Client: The target is the Cwf19-like protein C-terminal domain-containing protein from Spirurina.

Target sequence: ASAEERNTSNGGQQYFFDMSEEVEDHVDRGGRRRRKCDDEGPSARQARVQQPCWFCLSNVDVEKYLVVSVGSHCYAAMPKGPLTDGHLMILPIGHIQSLVAAPQEVRDDVQRYKEAFTLMFDKQDKVAVVFERNYKTQHLQIQIVPVPKRCSKALRSSFINAAQLKNIEMVSMGADQEIWDMVNEGSPYFYVELPEVLEWP

Starting binder: MSTRLVMRFSKKDEKQAKKLKRSLAKEAKELLRAIKKSKNGSDDYDNPIVKAIVLAIFLQFFFDDDDDDYYYYYYYYYF

Co-folded model of the target and the binder:
Amino acid sequence: ASAEERNTSNGGQQYFFDMSEEVEDHVDRGGRRRRKCDDEGPSARQARVQQPCWFCLSNVDVEKYLVVSVGSHCYAAMPKGPLTDGHLMILPIGHIQSLVAAPQEVRDDVQRYKEAFTLMFDKQDKVAVVFERNYKTQHLQIQIVPVPKRCSKALRSSFINAAQLKNIEMVSMGADQEIWDMVNEGSPYFYVELPEVLEWP
Amino acid sequence: MSTRLVMRFSKKDEKQAKKLKRSLAKEAKELLRAIKKSKNGSDDYDNPIVKAIVLAIFLQFFFDDDDDDYYYYYYYYYF
């Protein structure tokens, strides 16, 4: 079934995963990690739960051409398979598992990047969906997906409708709440910021 | 002002995650096919592009950094 779904509009099939340039060789699904772990034996994949991860900036195998900015505690990078033009990720430089697990200086740097990119997209007549997936992840990834401002109403309604149709219960957060007020450290969660519905001509 | 939402993920949601990933991937694939035909069809409400983006976001919630599903999703979504 997967071989029949070659209808990407970009044509850039390696850009979605933020992986090494050789992923489509299909040498093994661990090809990206194998290049980093070539000196390890066959069972090293299962033993690498605690090893340096693909998203740690100190990892020499990180694809530097995707990195667009390095800050004090976080960096910004493009994913290999962007959902829209301008799709970016914010990642801590250090190995931090989630925003809930992050020290305050990392949380502040994430916020600084979010604000900067929001302003950048606003000048391009875009708004953004911001999300963190914290389910079977080893390294915090804040994703920012810009869309044209004219899509903001459709984006919000489509998101809420899809969640309902798939029985995904998303809990609204009050203005004074943060993620760490609503979940325990170590517990998986999905976090989303939907943009304002803007009144445009 | 932005709307902030969180889903707390329980053990029972893990049992359903495989089915949900499959359902989301199938629907996203169908919408991507429709986008290819549309080329210029964005509007404020039933925009297939926006719907496909939303489904892709929900699908990404269930990725595993180190699982074969990551590679399977790549082929399923883009091939």

Consultant: All structures and binding outcomes here are computed predictions rather than measurements.

Client: Suppose the first round introduces S42D+D68R into the binder. What happens to binding?

Consultant: Probably little change, by the prediction. Neither position has a steady target contact before or after, which may explain why the altered charges go unnoticed. The starting design remains the baseline.

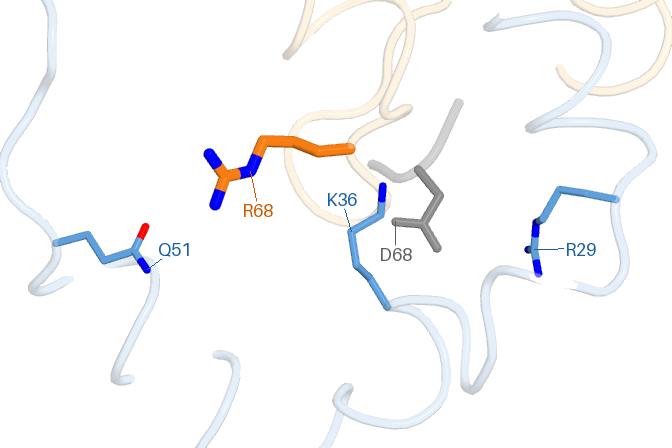
D68R is shown with the old side chain gray, the new one orange, and target residues R29, K36 and Q51 blue. Dashes in these pictures mark polar contacts in a single prediction; the text follows the consensus of the predictions, so the two can differ.

Client: Does V54A hurt binding?

Consultant: Yes, it hurts predicted binding, so valine stays. On binder helix 2, alanine still meets target S158 and F159, but the binder shifts and its L5 trades target F159 for V192. That rearrangement may be the cost.

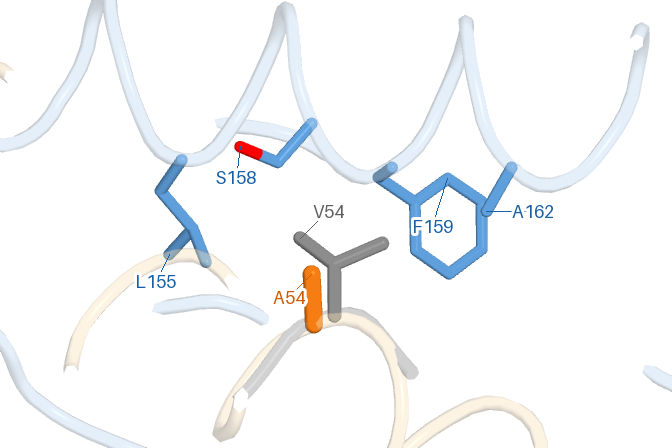
V54A is shown with target L155, S158, F159 and A162.

Client: With T3I+R33G, is binding tightened or loosened?

Consultant: Seemingly neither in the model, so the baseline stands. On the binder's strand, isoleucine replaces a hydrogen bond to target R156 with packing and keeps the backbone bond to target L194. Position 33, in helix 1, makes no lasting contact either way.

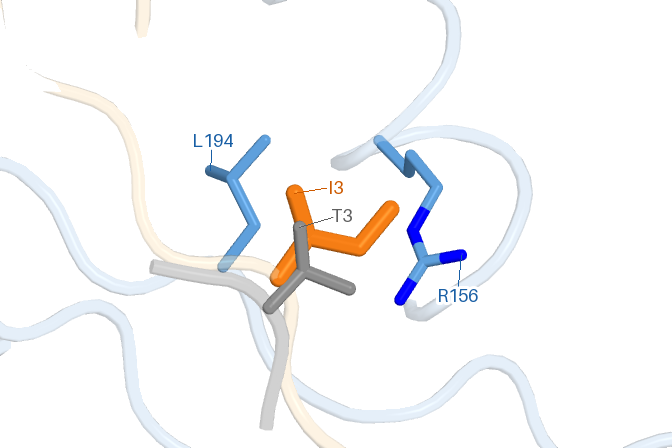
T3I appears beside target R156 and L194.

Client: What would F61A do?

Consultant: It would likely improve modelled binding, and it joins the baseline. On helix 2, phenylalanine lies against target F190 and V192, while alanine keeps only F190. Binder E14 gains a salt bridge to target K136, and binder D65 settles against target Q138. Perhaps removing the ring lets the helix seat better.

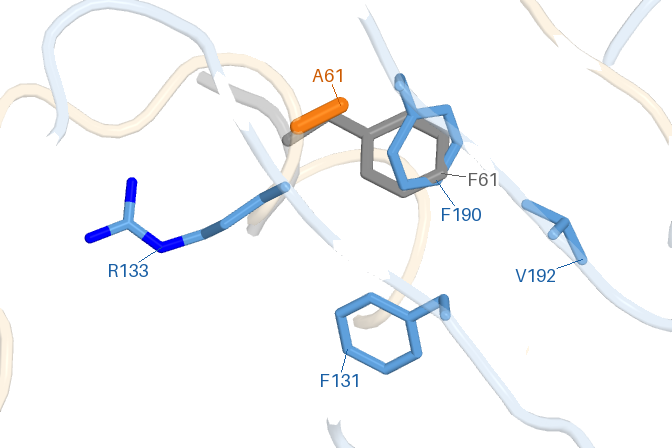
F61A is shown among target F131, R133, F190 and V192.

Client: Does L24M+Y71A hurt?

Consultant: No, predicted binding is essentially unchanged, and neither substitution is kept. Methionine on helix 1 rests against target K166 as leucine does. Binder Y71, on helix 3, only grazes the target, so alanine presumably has little to lose.

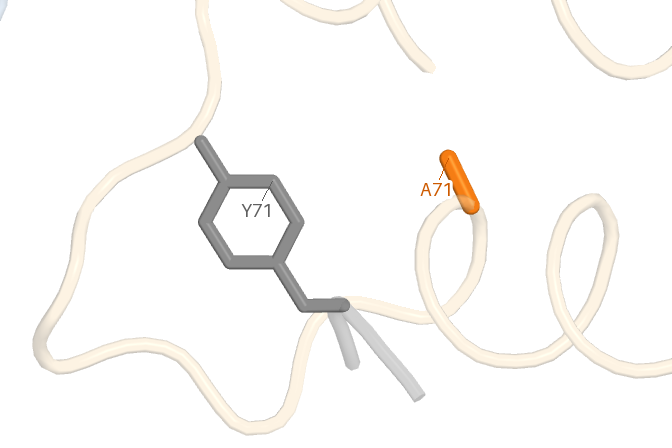
Y71A is shown with the old binder overlaid on the new pose and no target residue near enough to draw.

Client: Does F58Y+F79L tighten or loosen binding?

Consultant: Neither, by the look of the prediction, so the baseline holds. Tyrosine on helix 2 keeps most of the ring's hydrophobic contacts, exchanges target A163 for M170, and hydrogen-bonds to the backbone of target F159. The binder's last residue loses target L83. A gain and a loss could be cancelling.

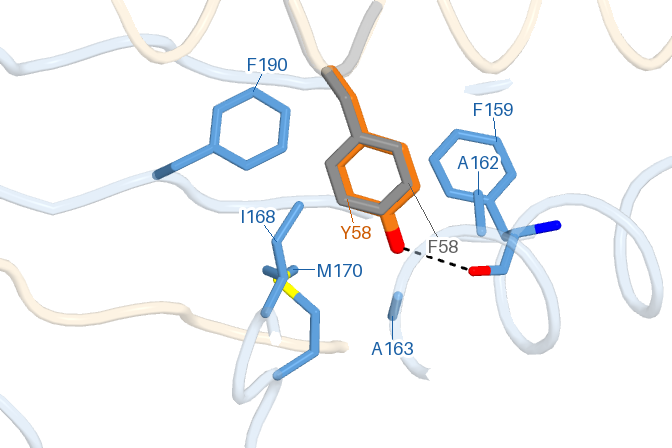
F58Y appears with target F159, A162, I168, M170 and F190, the old binder overlaid on the new pose.

Client: Suppose the next round brings in E14Y+D64W. What happens?

Consultant: Binding is expected to weaken, so both are dropped. Both acidic residues form salt bridges with target K136; the aromatic replacements offer only packing, around target Y135 and K136. Binder D65 also loses its salt bridge to target R133. Lost charge pairing is a plausible cause, but neither substitution is isolated.

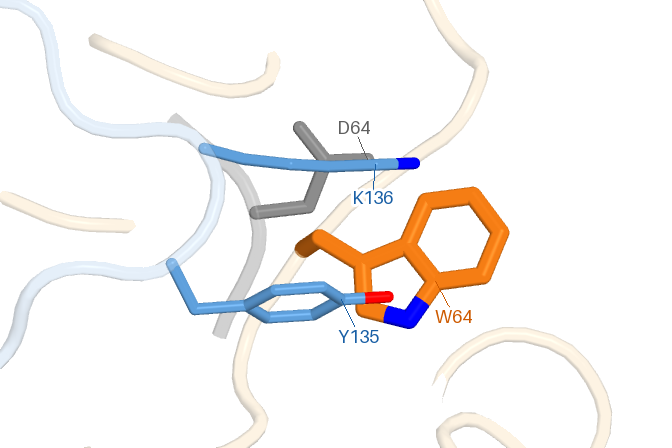
D64W is shown beside target Y135 and K136.

Client: Is D46N+Y72D harmful?

Consultant: No, computed binding is about the same, and the baseline stays. Loop position 46 has no steady partner either way. Helix 3 gives up the contact between its Y72 and target W54, which appears dispensable.

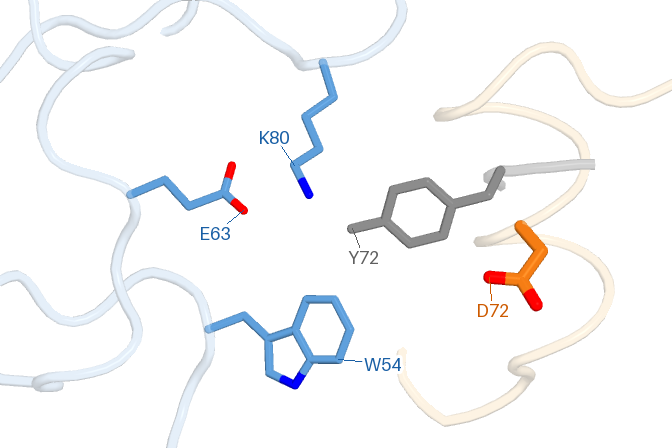
Y72D appears with target W54, E63 and K80.

Client: With M7Q+E14V, is binding tighter or looser?

Consultant: Seemingly neither in the model, so the pair is set aside. Glutamine keeps the strand's backbone bond to target F190 and still touches target I168 and M170. Valine forfeits the salt bridge to target K136, suggesting that binder E14 is not essential.

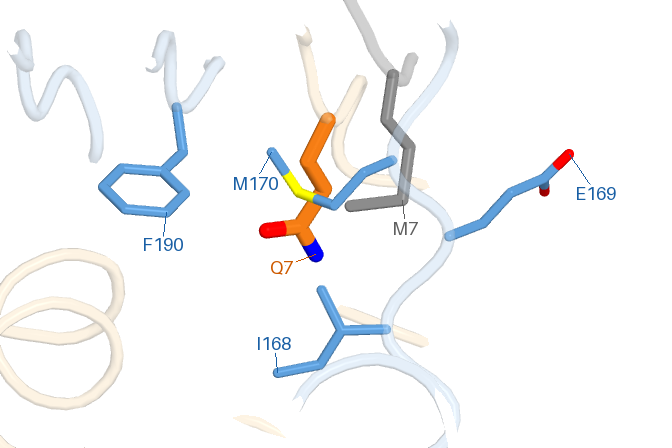
M7Q is shown with target I168, E169, M170 and F190.

Client: What would V54A do now, with F61A in place?

Consultant: Probably little to predicted binding, and it is not kept. Alanine again touches target S158 and F159, but this time binder L5 holds on to target F159. That may explain the difference from the earlier round: the cost of a smaller side chain seems to depend on its surroundings.

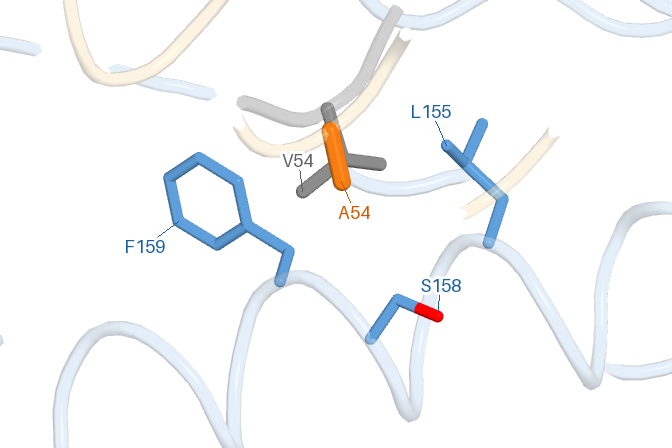
V54A appears with target L155, S158 and F159, the old binder overlaid on the new pose.

Client: Does L5A+A61E hurt binding?

Consultant: Yes, the predicted loss is large, and the pair is rejected. In the baseline, L5 nestles among target F159, M170, S172 and L194, while A61 faces target F190. The variant cannot be placed reliably, so its contacts are unknown. Trimming a hydrophobic anchor, burying a charge, or both could be responsible.

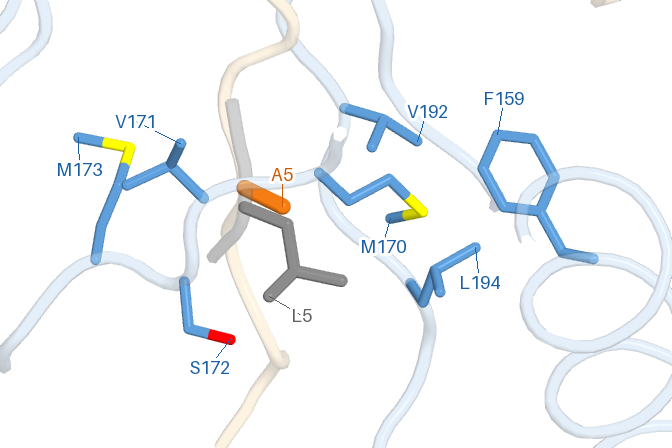
L5A is shown with target F159, M170, S172, V192 and L194.

Client: Is binding tightened or loosened by V54I?

Consultant: Apparently neither, as modelled, so valine remains. Isoleucine keeps target S158 and F159 and also reaches L155. There seems to be room for the extra carbon but no reward for it.

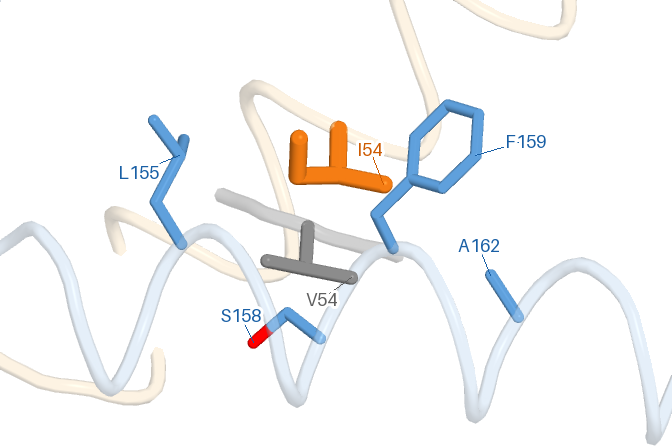
V54I appears among target L155, S158, F159 and A162.

Client: Suppose M1G+L24F goes in. What follows?

Consultant: Binding is predicted to improve, and this becomes the baseline. Phenylalanine on helix 1 keeps target K166 and adds I168, which binder L20 releases. Glycine loses the first residue's backbone bond to target E196. The ring's wider nonpolar surface is a plausible explanation, though the two substitutions cannot be separated here.

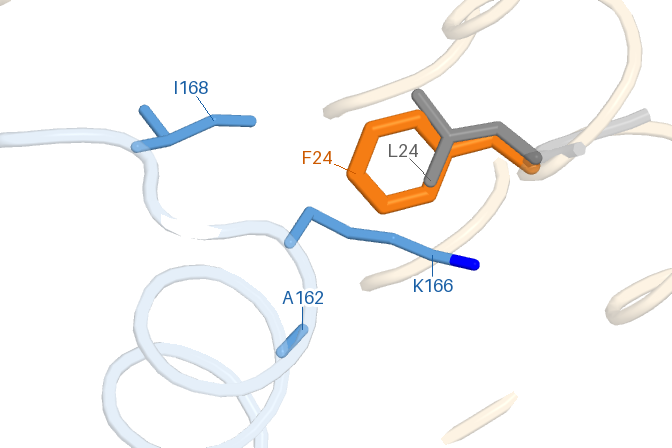
L24F is shown beside target A162, K166 and I168.

Client: Does Y75T hurt?

Consultant: No, expected binding is essentially unchanged, and the baseline stands. Threonine on helix 3 touches target G81, where tyrosine has no steady partner. Binder D64 and D65 lose their salt bridges as the pose moves, so those pairings may not be indispensable.

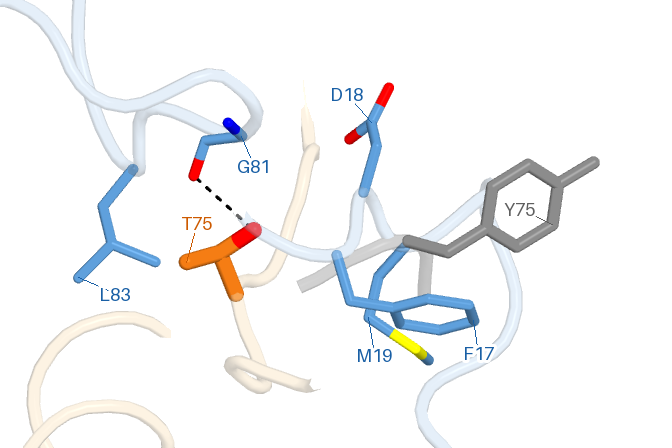
Y75T appears with target F17, D18, M19, G81 and L83, the old binder overlaid on the new pose.

Client: With M7Y+F79Q, is binding tightened or loosened?

Consultant: Neither, going by the prediction, so neither is kept. Tyrosine preserves methionine's contacts with target I168, M170 and F190, including the backbone bond. The binder's last residue goes from no steady contact to brushing target E22.

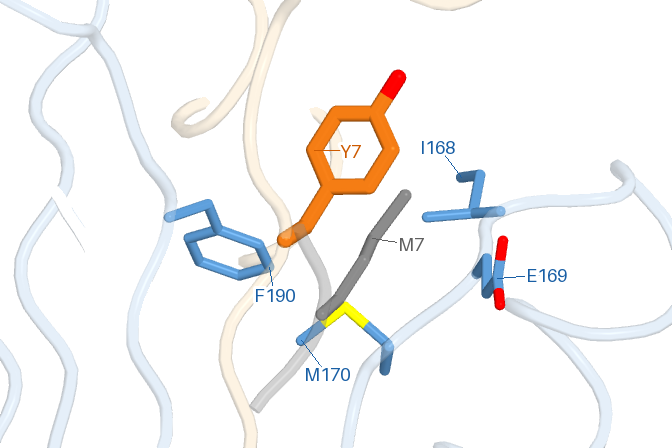
M7Y is shown with target I168, E169, M170 and F190.

Client: What would happen with F24N?

Consultant: Modelled binding would probably weaken, so phenylalanine stays. Asparagine loses target I168 and scarcely reaches K166, and binder S23 loses its hydrogen bond to that lysine. Leucine, methionine and phenylalanine all maintain packing there, suggesting that this site suits a sizeable nonpolar side chain.

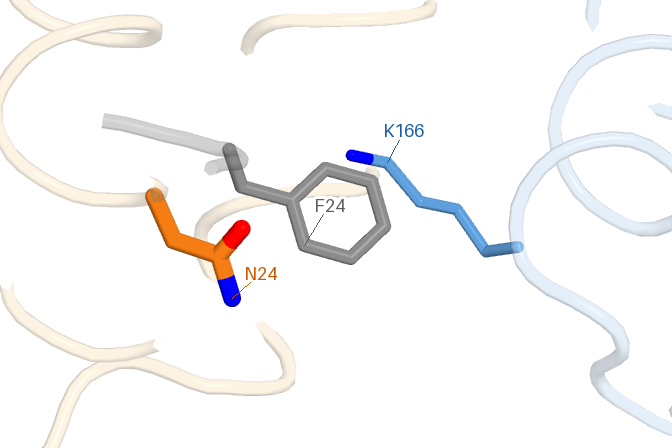
F24N appears beside target K166, the old binder overlaid on the new pose.

Client: Which design comes out best overall?

Consultant: The one carrying M1G+L24F+F61A, with a confidently modelled interface and far better predicted binding than the start.

Its sequence: GSTRLVMRFSKKDEKQAKKLKRSFAKEAKELLRAIKKSKNGSDDYDNPIVKAIVLAIFLQAFFDDDDDDYYYYYYYYYF

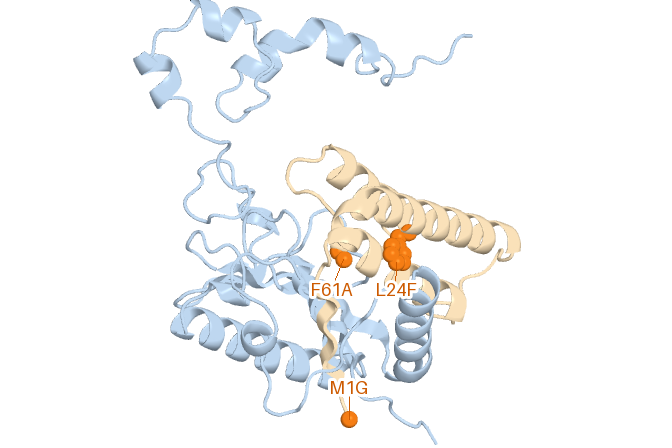
The whole final complex is shown with the target pale blue, the binder pale orange and the side chains changed by M1G+L24F+F61A as orange spheres.

Client: So what does this target want from a binder?

Consultant: The predictions favor a strand, binder T3 to M7, whose backbone pairs with the target's. Along it, binder R4 forms a salt bridge with target E178, L5 and V6 supply hydrophobic packing, and position 7 tolerates glutamine or tyrosine.

On helix 2, nonpolar binder V50, V54, I57 and F58 cover the surface around target L155, F159 and F190, while position 61 does better with alanine than phenylalanine. On helix 1, position 24 favors a large hydrophobic residue against target K166 and I168. Acidic binder D64 and D65 complement target K136 and R133, although individual salt bridges seem expendable.

The predictions argue against a small polar residue at binder position 24, against making 14 and 64 both aromatic, and above all against shrinking L5 while putting a charge at 61.